# Substitutions in a minibinder against a bS18 acetyltransferase

Our target is the [ribosomal protein bS18]-alanine N-acetyltransferase from Peptoniphilaceae.

Target sequence: MNIEKKSFRKAKTEDLDRIMEIEEASFDTPWSREALKMEIERDLISEVYVVEVPDEDGNGKVVGFLNFVKLFGEVHINNVAIDEDYRNLGIGSFLLSNVLKELGNNGFGNWDITLEVRHDNFPAINLYKKFGFVEEGMRKDYYKIGSHAIIMWKR

Starting minibinder: MDEFEELFRESIKAFENYFEEAEELAEFVFGFTDDEDFKEEMREAMEEIGEDFEGLKELLEEDDIDEEEAKEYFREFWFFFKEAKRIALKALKR

This is the structural model for those sequences.
Amino acid sequence: MNIEKKSFRKAKTEDLDRIMEIEEASFDTPWSREALKMEIERDLISEVYVVEVPDEDGNGKVVGFLNFVKLFGEVHINNVAIDEDYRNLGIGSFLLSNVLKELGNNGFGNWDITLEVRHDNFPAINLYKKFGFVEEGMRKDYYKIGSHAIIMWKR
Amino acid sequence: MDEFEELFRESIKAFENYFEEAEELAEFVFGFTDDEDFKEEMREAMEEIGEDFEGLKELLEEDDIDEEEAKEYFREFWFFFKEAKRIALKALKR
């Protein structure tokens, strides 16, 4: 089992099939294929990054992705998802760490970062807290009745 | 200031695409469901999206663009754009 060869890169349109597999497996209300394609192709304010690991043939396999938009002093993370077979292997931390480095390297290090996360997704909430995100609000019934969003900010 | 104005102008162009996408989502909801609650929620989201987009276009005409006002319009637009997507997805699942 070799997780040490994971790599981080910007998504390409060719990654869309794998990104959709992860998106649909991860969320009750997944974004459409066309919406995610547009986020990959809208290079000005939208960015999508992936994590690859080698498969058994040595080919890169996308196992996680993160999408954000840049809104003048604020970065809004729209999606963070890890392939369920690769969870709890540090990939989410690797992905988020590298996105934060990329933002800093590109002059966005002073920008506040925000996201919404399901109120009972404790593993994700705990991960975000380790990276300095703080819970600042809640949107009741955001996903459906009884399913709330925690609003978190890294300032 | 040239760099800020250039980013602002390019961001408005990107948001034109999001606005068009929001309009398509609204047409889908209005044509797909008979549930008046989803239709009313979508009308409200689209009203806010439209007001925010008009505000951004008005700021572009000003000599000195107010950065904080621009941020507020972009933030509100993005919030209601995500609401529009959520409304459309909820309508589809019913």

Every structure and binding outcome here comes from prediction, and nothing has been measured.

## 1. F79->Y

We begin in the binder's third helix, where F79 rests against the target's R139, and add a hydroxyl with F79->Y.

Predicted binding is essentially unchanged. Tyrosine keeps that contact, so the hydroxyl seems tolerated but unrewarded. The starting design remains our best so far, the incumbent.

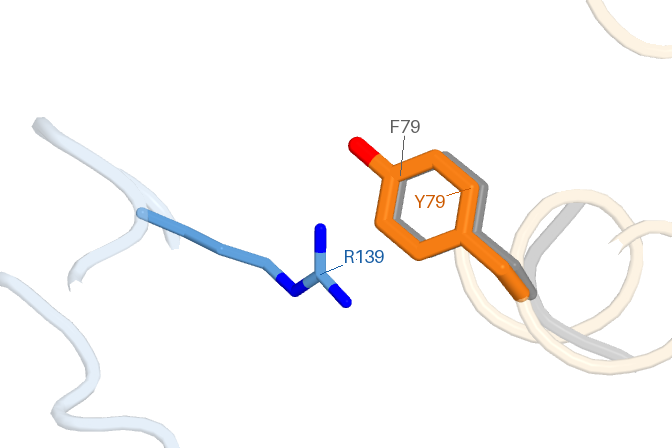
F79->Y beside the target's R139, with the old side chain gray, the new one orange and target residues blue. Dashes in these pictures mark polar contacts in a single prediction; the discussion ignores those that don't recur across predictions.

## 2. F15->Y

Now take the same chemistry to the first helix. F15->Y alters a ring that lies against the target's I45 and L71.

This mutant is predicted to bind much more weakly, and no reliable complex emerges. Probably the hydroxyl is costly to bury among those nonpolar side chains.

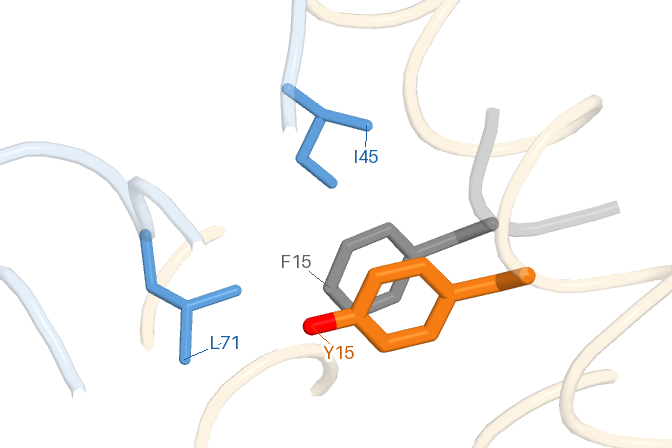
F15->Y with the target's I45 and L71.

## 3. Y18->W

One turn along, the binder's Y18 hydrogen-bonds to the target's E39 and nestles against E39, R42 and I45. We try Y18->W.

The result is a far poorer predicted binder, with an uncertain placement. Tryptophan lacks the hydroxyl and may be too broad for this spot.

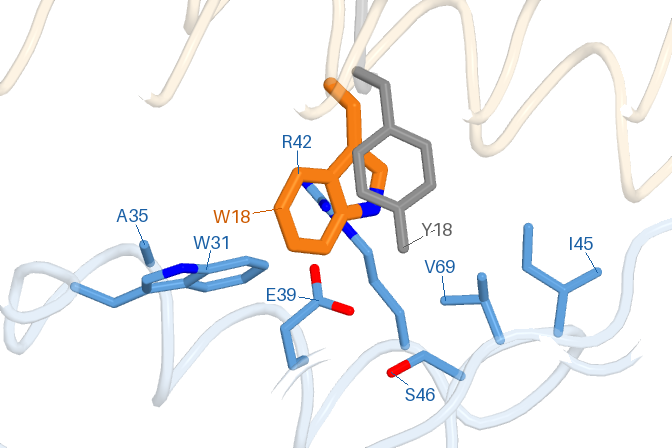
Y18->W, overlaid on the earlier design's pose, with target residues including E39, R42 and I45.

## 4. F74->N

In the third helix, F74 leans on the target's F72. F74->N exchanges its ring for a small polar amide.

Predicted binding drops sharply, leaving no trustworthy pose. Asparagine probably covers F72 poorly, and it may also destabilize the helix.

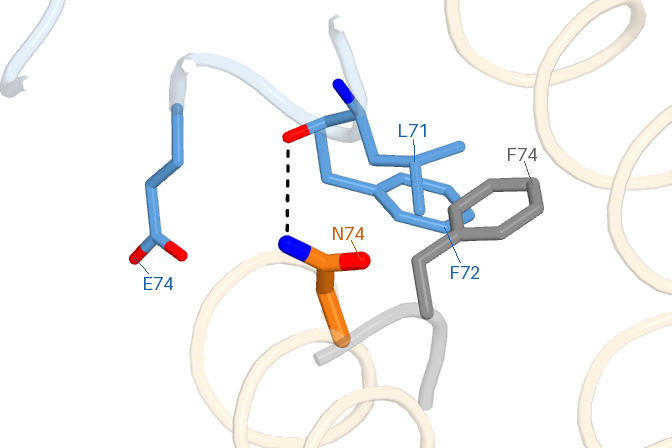
F74->N near the target's L71, F72 and E74.

## 5. R86->K

The binder's R86 lies along the target's Y142, hydrogen-bonding to both its backbone and its side chain. R86->K keeps the positive charge.

The mutant is predicted to bind more weakly. Lysine retains the packing and backbone bond but loses the side-chain bond, suggesting that arginine's branched tip matters beyond its charge.

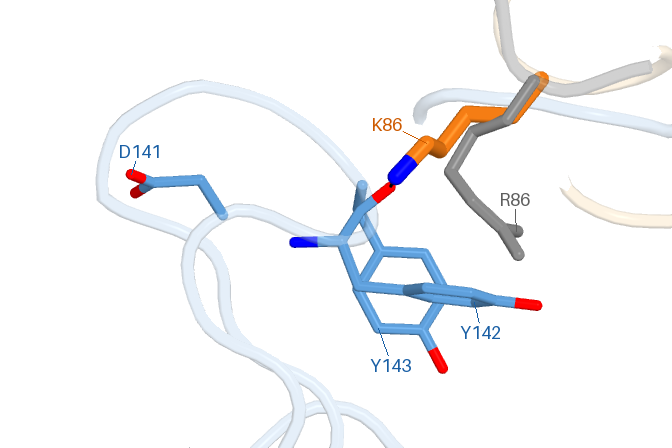
R86->K beside the target's D141, Y142 and Y143.

## 6. K85->R

Next door we make the reverse exchange, K85->R, at a lysine that rests on the target's W31.

This one is predicted to bind much more tightly, and it becomes the incumbent. Arginine meets the target's A35 and forms a salt bridge with E39. That pairing plausibly outweighs both the nearby positive charge of the target's R42 and the loss of a hydrogen bond from binder K93 to the target's D28 backbone.

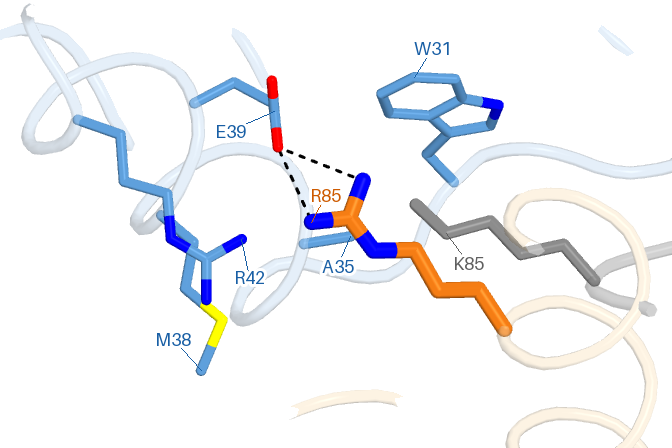
K85->R among the target's W31, A35, M38, E39 and R42.

## 7. K71->R

In our new incumbent, K71 only grazes the target's F72, G73 and E74. Here too we try arginine, with K71->R.

The prediction hardly moves, so lysine stays. Arginine packs against F72 and hydrogen-bonds to its backbone, but these contacts bring no evident benefit.

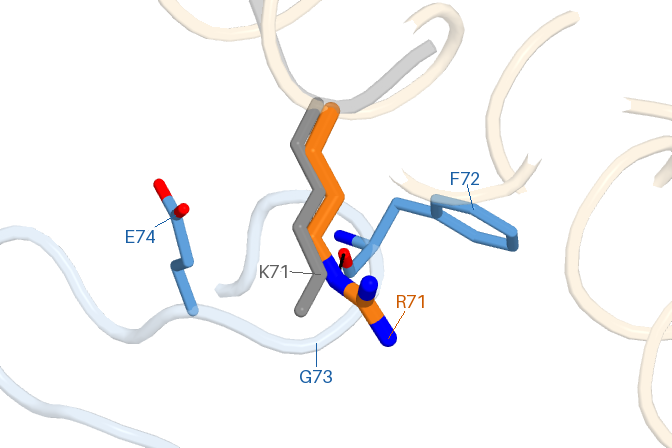
K71->R beside the target's F72, G73 and E74.

## 8. F79->Y

We return to F79->Y, now with R85 in the binder and F79 touching the target's R139 and Y142.

Predicted binding holds level. Tyrosine keeps R139 but leaves Y142, while binder R75 slips off the target's H76. Apparently neither loss matters much, and we keep phenylalanine.

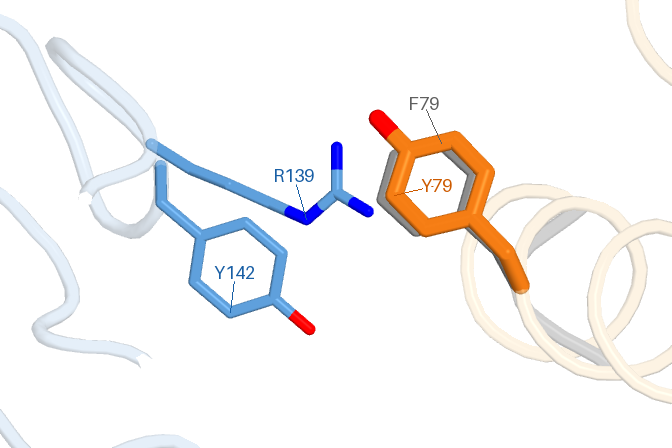
F79->Y with the target's R139 and Y142.

## 9. K82->H

The binder's K82, in the third helix, packs against the target's W31 and forms a salt bridge with E116. K82->H introduces a shorter, mostly neutral side chain.

We get a much poorer predicted binder. Histidine still touches W31, and several neighboring contacts shift, but the likeliest cause is the missing salt bridge.

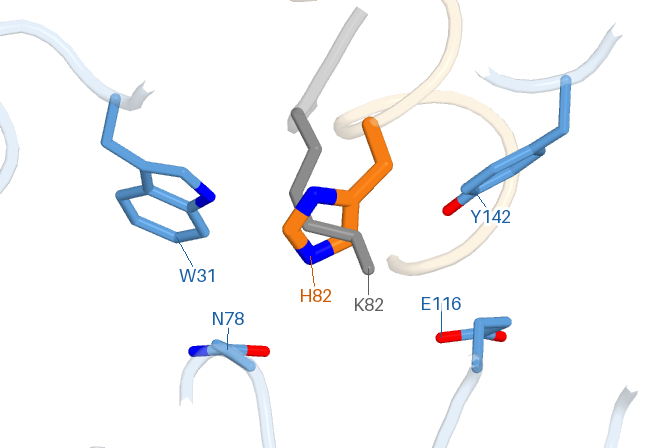
K82->H among the target's W31, N78, E116 and Y142.

## 10. K82->Y

At the same position, K82->Y offers the target's W31 and E116 a larger aromatic ring.

This mutant is predicted to bind far more weakly than the incumbent, and its pose is unresolved. Both replacements give up a flexible, positively charged chain, which is probably what E116 needs.

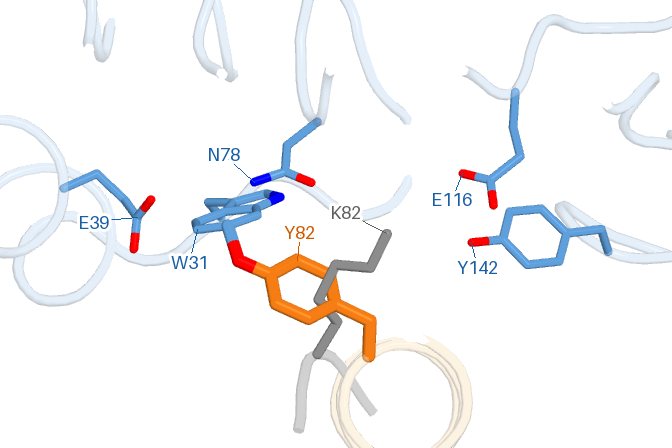
K82->Y with the target's W31, E39, N78, E116 and Y142.

## 11. L7->Q and L89->S

Here two binder leucines turn polar. L7->Q changes a first-helix contact with the target's F72 and W111, and L89->S changes a third-helix residue that brushes the target's P30, W31 and S32.

Together they make a better predicted binder, and both carry forward. Q7 only skims its partners, while S89 hydrogen-bonds to the P30 backbone. The binder's R85 and K90 also settle against the target's W31 and T29, respectively. A closer fit along that loop could explain the gain, but we cannot credit either substitution alone.

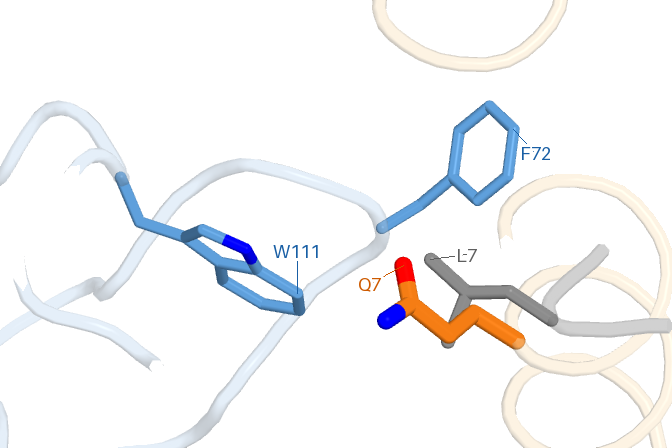
L7->Q beside the target's F72 and W111.

## 12. K71->R and E83->K

Both substitutions fall in the binder's third helix. K71 now rests on the target's F72, and E83 makes glancing contact with Y142.

The mutant is neither a better nor a poorer predicted binder, and the incumbent stands. R71 again bonds to the F72 backbone and also touches the target's E74, while K83 finds no lasting partner. Neither position seems decisive, though their effects could cancel.

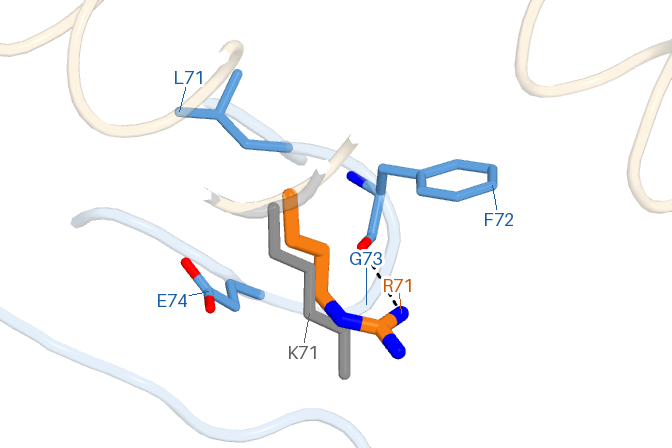
K71->R with the target's L71, F72, G73 and E74.

## 13. F28->E and F79->Y

The binder's F28, in the first helix, has no regular contact with the target, while F79 touches the target's R139 and Y142. We combine F28->E with F79->Y.

Predicted binding is about the same, so neither is kept. E28 stays clear of the target and Y79 preserves both contacts, consistent with either ring serving at 79.

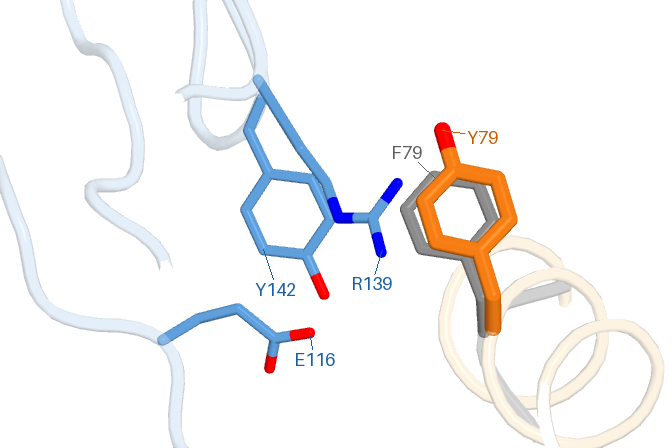
F79->Y near the target's E116, R139 and Y142.

## 14. E24->L

E24->L replaces a charge with a hydrophobic side chain at a first-helix position that does not engage the target.

We see no appreciable change in predicted binding. Leucine finds no partner either, and binder E21 loses contact with the target's M38 at little apparent cost. Glutamate stays.

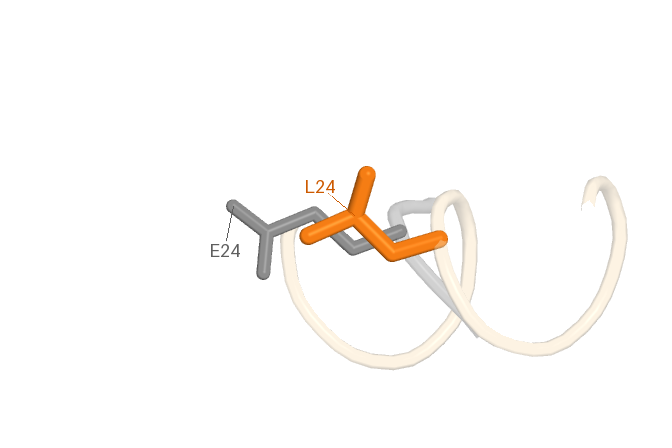
E24->L, with no target residue near enough to draw.

## 15. S11->V

In the binder's first helix, S11 makes only light contact with the target's F72. S11->V puts a branched, nonpolar side chain there.

The mutant is predicted to bind more tightly and takes over as incumbent. Valine reaches the target's I45 and L71, the same patch that binder F15 covers. Filling out that patch likely repays the lost contacts of binder F8 and A70 with the target's F72, and of binder E21 with M38.

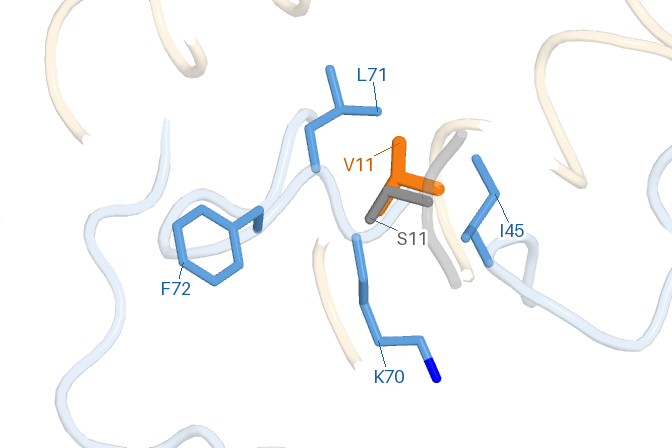
S11->V among the target's I45, K70, L71 and F72.

## What this target wants

Our best design carries L7->Q, S11->V, K85->R and L89->S. It has a confidently modelled interface and is predicted to bind much more tightly than the starting design.

Final sequence: MDEFEEQFREVIKAFENYFEEAEELAEFVFGFTDDEDFKEEMREAMEEIGEDFEGLKELLEEDDIDEEEAKEYFREFWFFFKEARRIASKALKR

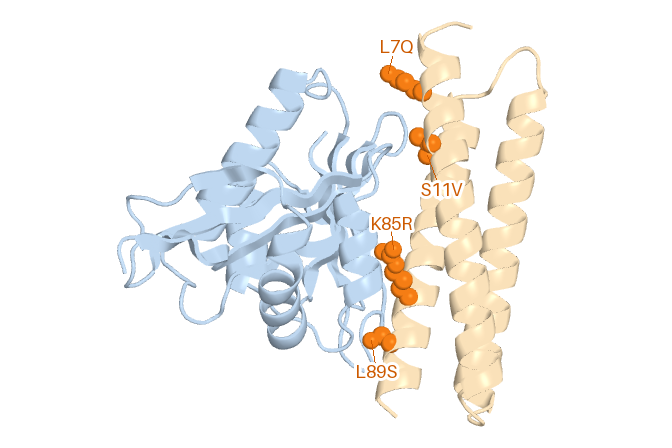
The final complex, with the target pale blue, the binder pale orange and the changed side chains as orange spheres.

The predictions favor nonpolar cover for the target's I45, L71 and F72, supplied by binder V11, F15 and F74. Binder W78 also packs against the target's V69, L71 and H76 and hydrogen-bonds to N78, although no mutant tests its importance.

Beside that patch, they favor specific polar partners: binder Y18 and R85 for the target's E39, K82 for E116, and arginine at 86 against Y142. Q7 and S89 are favored as a pair, while positions 71 and 79 accept similar side chains without predicted gain.

What the predictions argue against is adding a hydroxyl at binder position 15, enlarging Y18 to tryptophan, making 74 small and polar, trading R86 for lysine, or replacing the charge at 82 with a ring.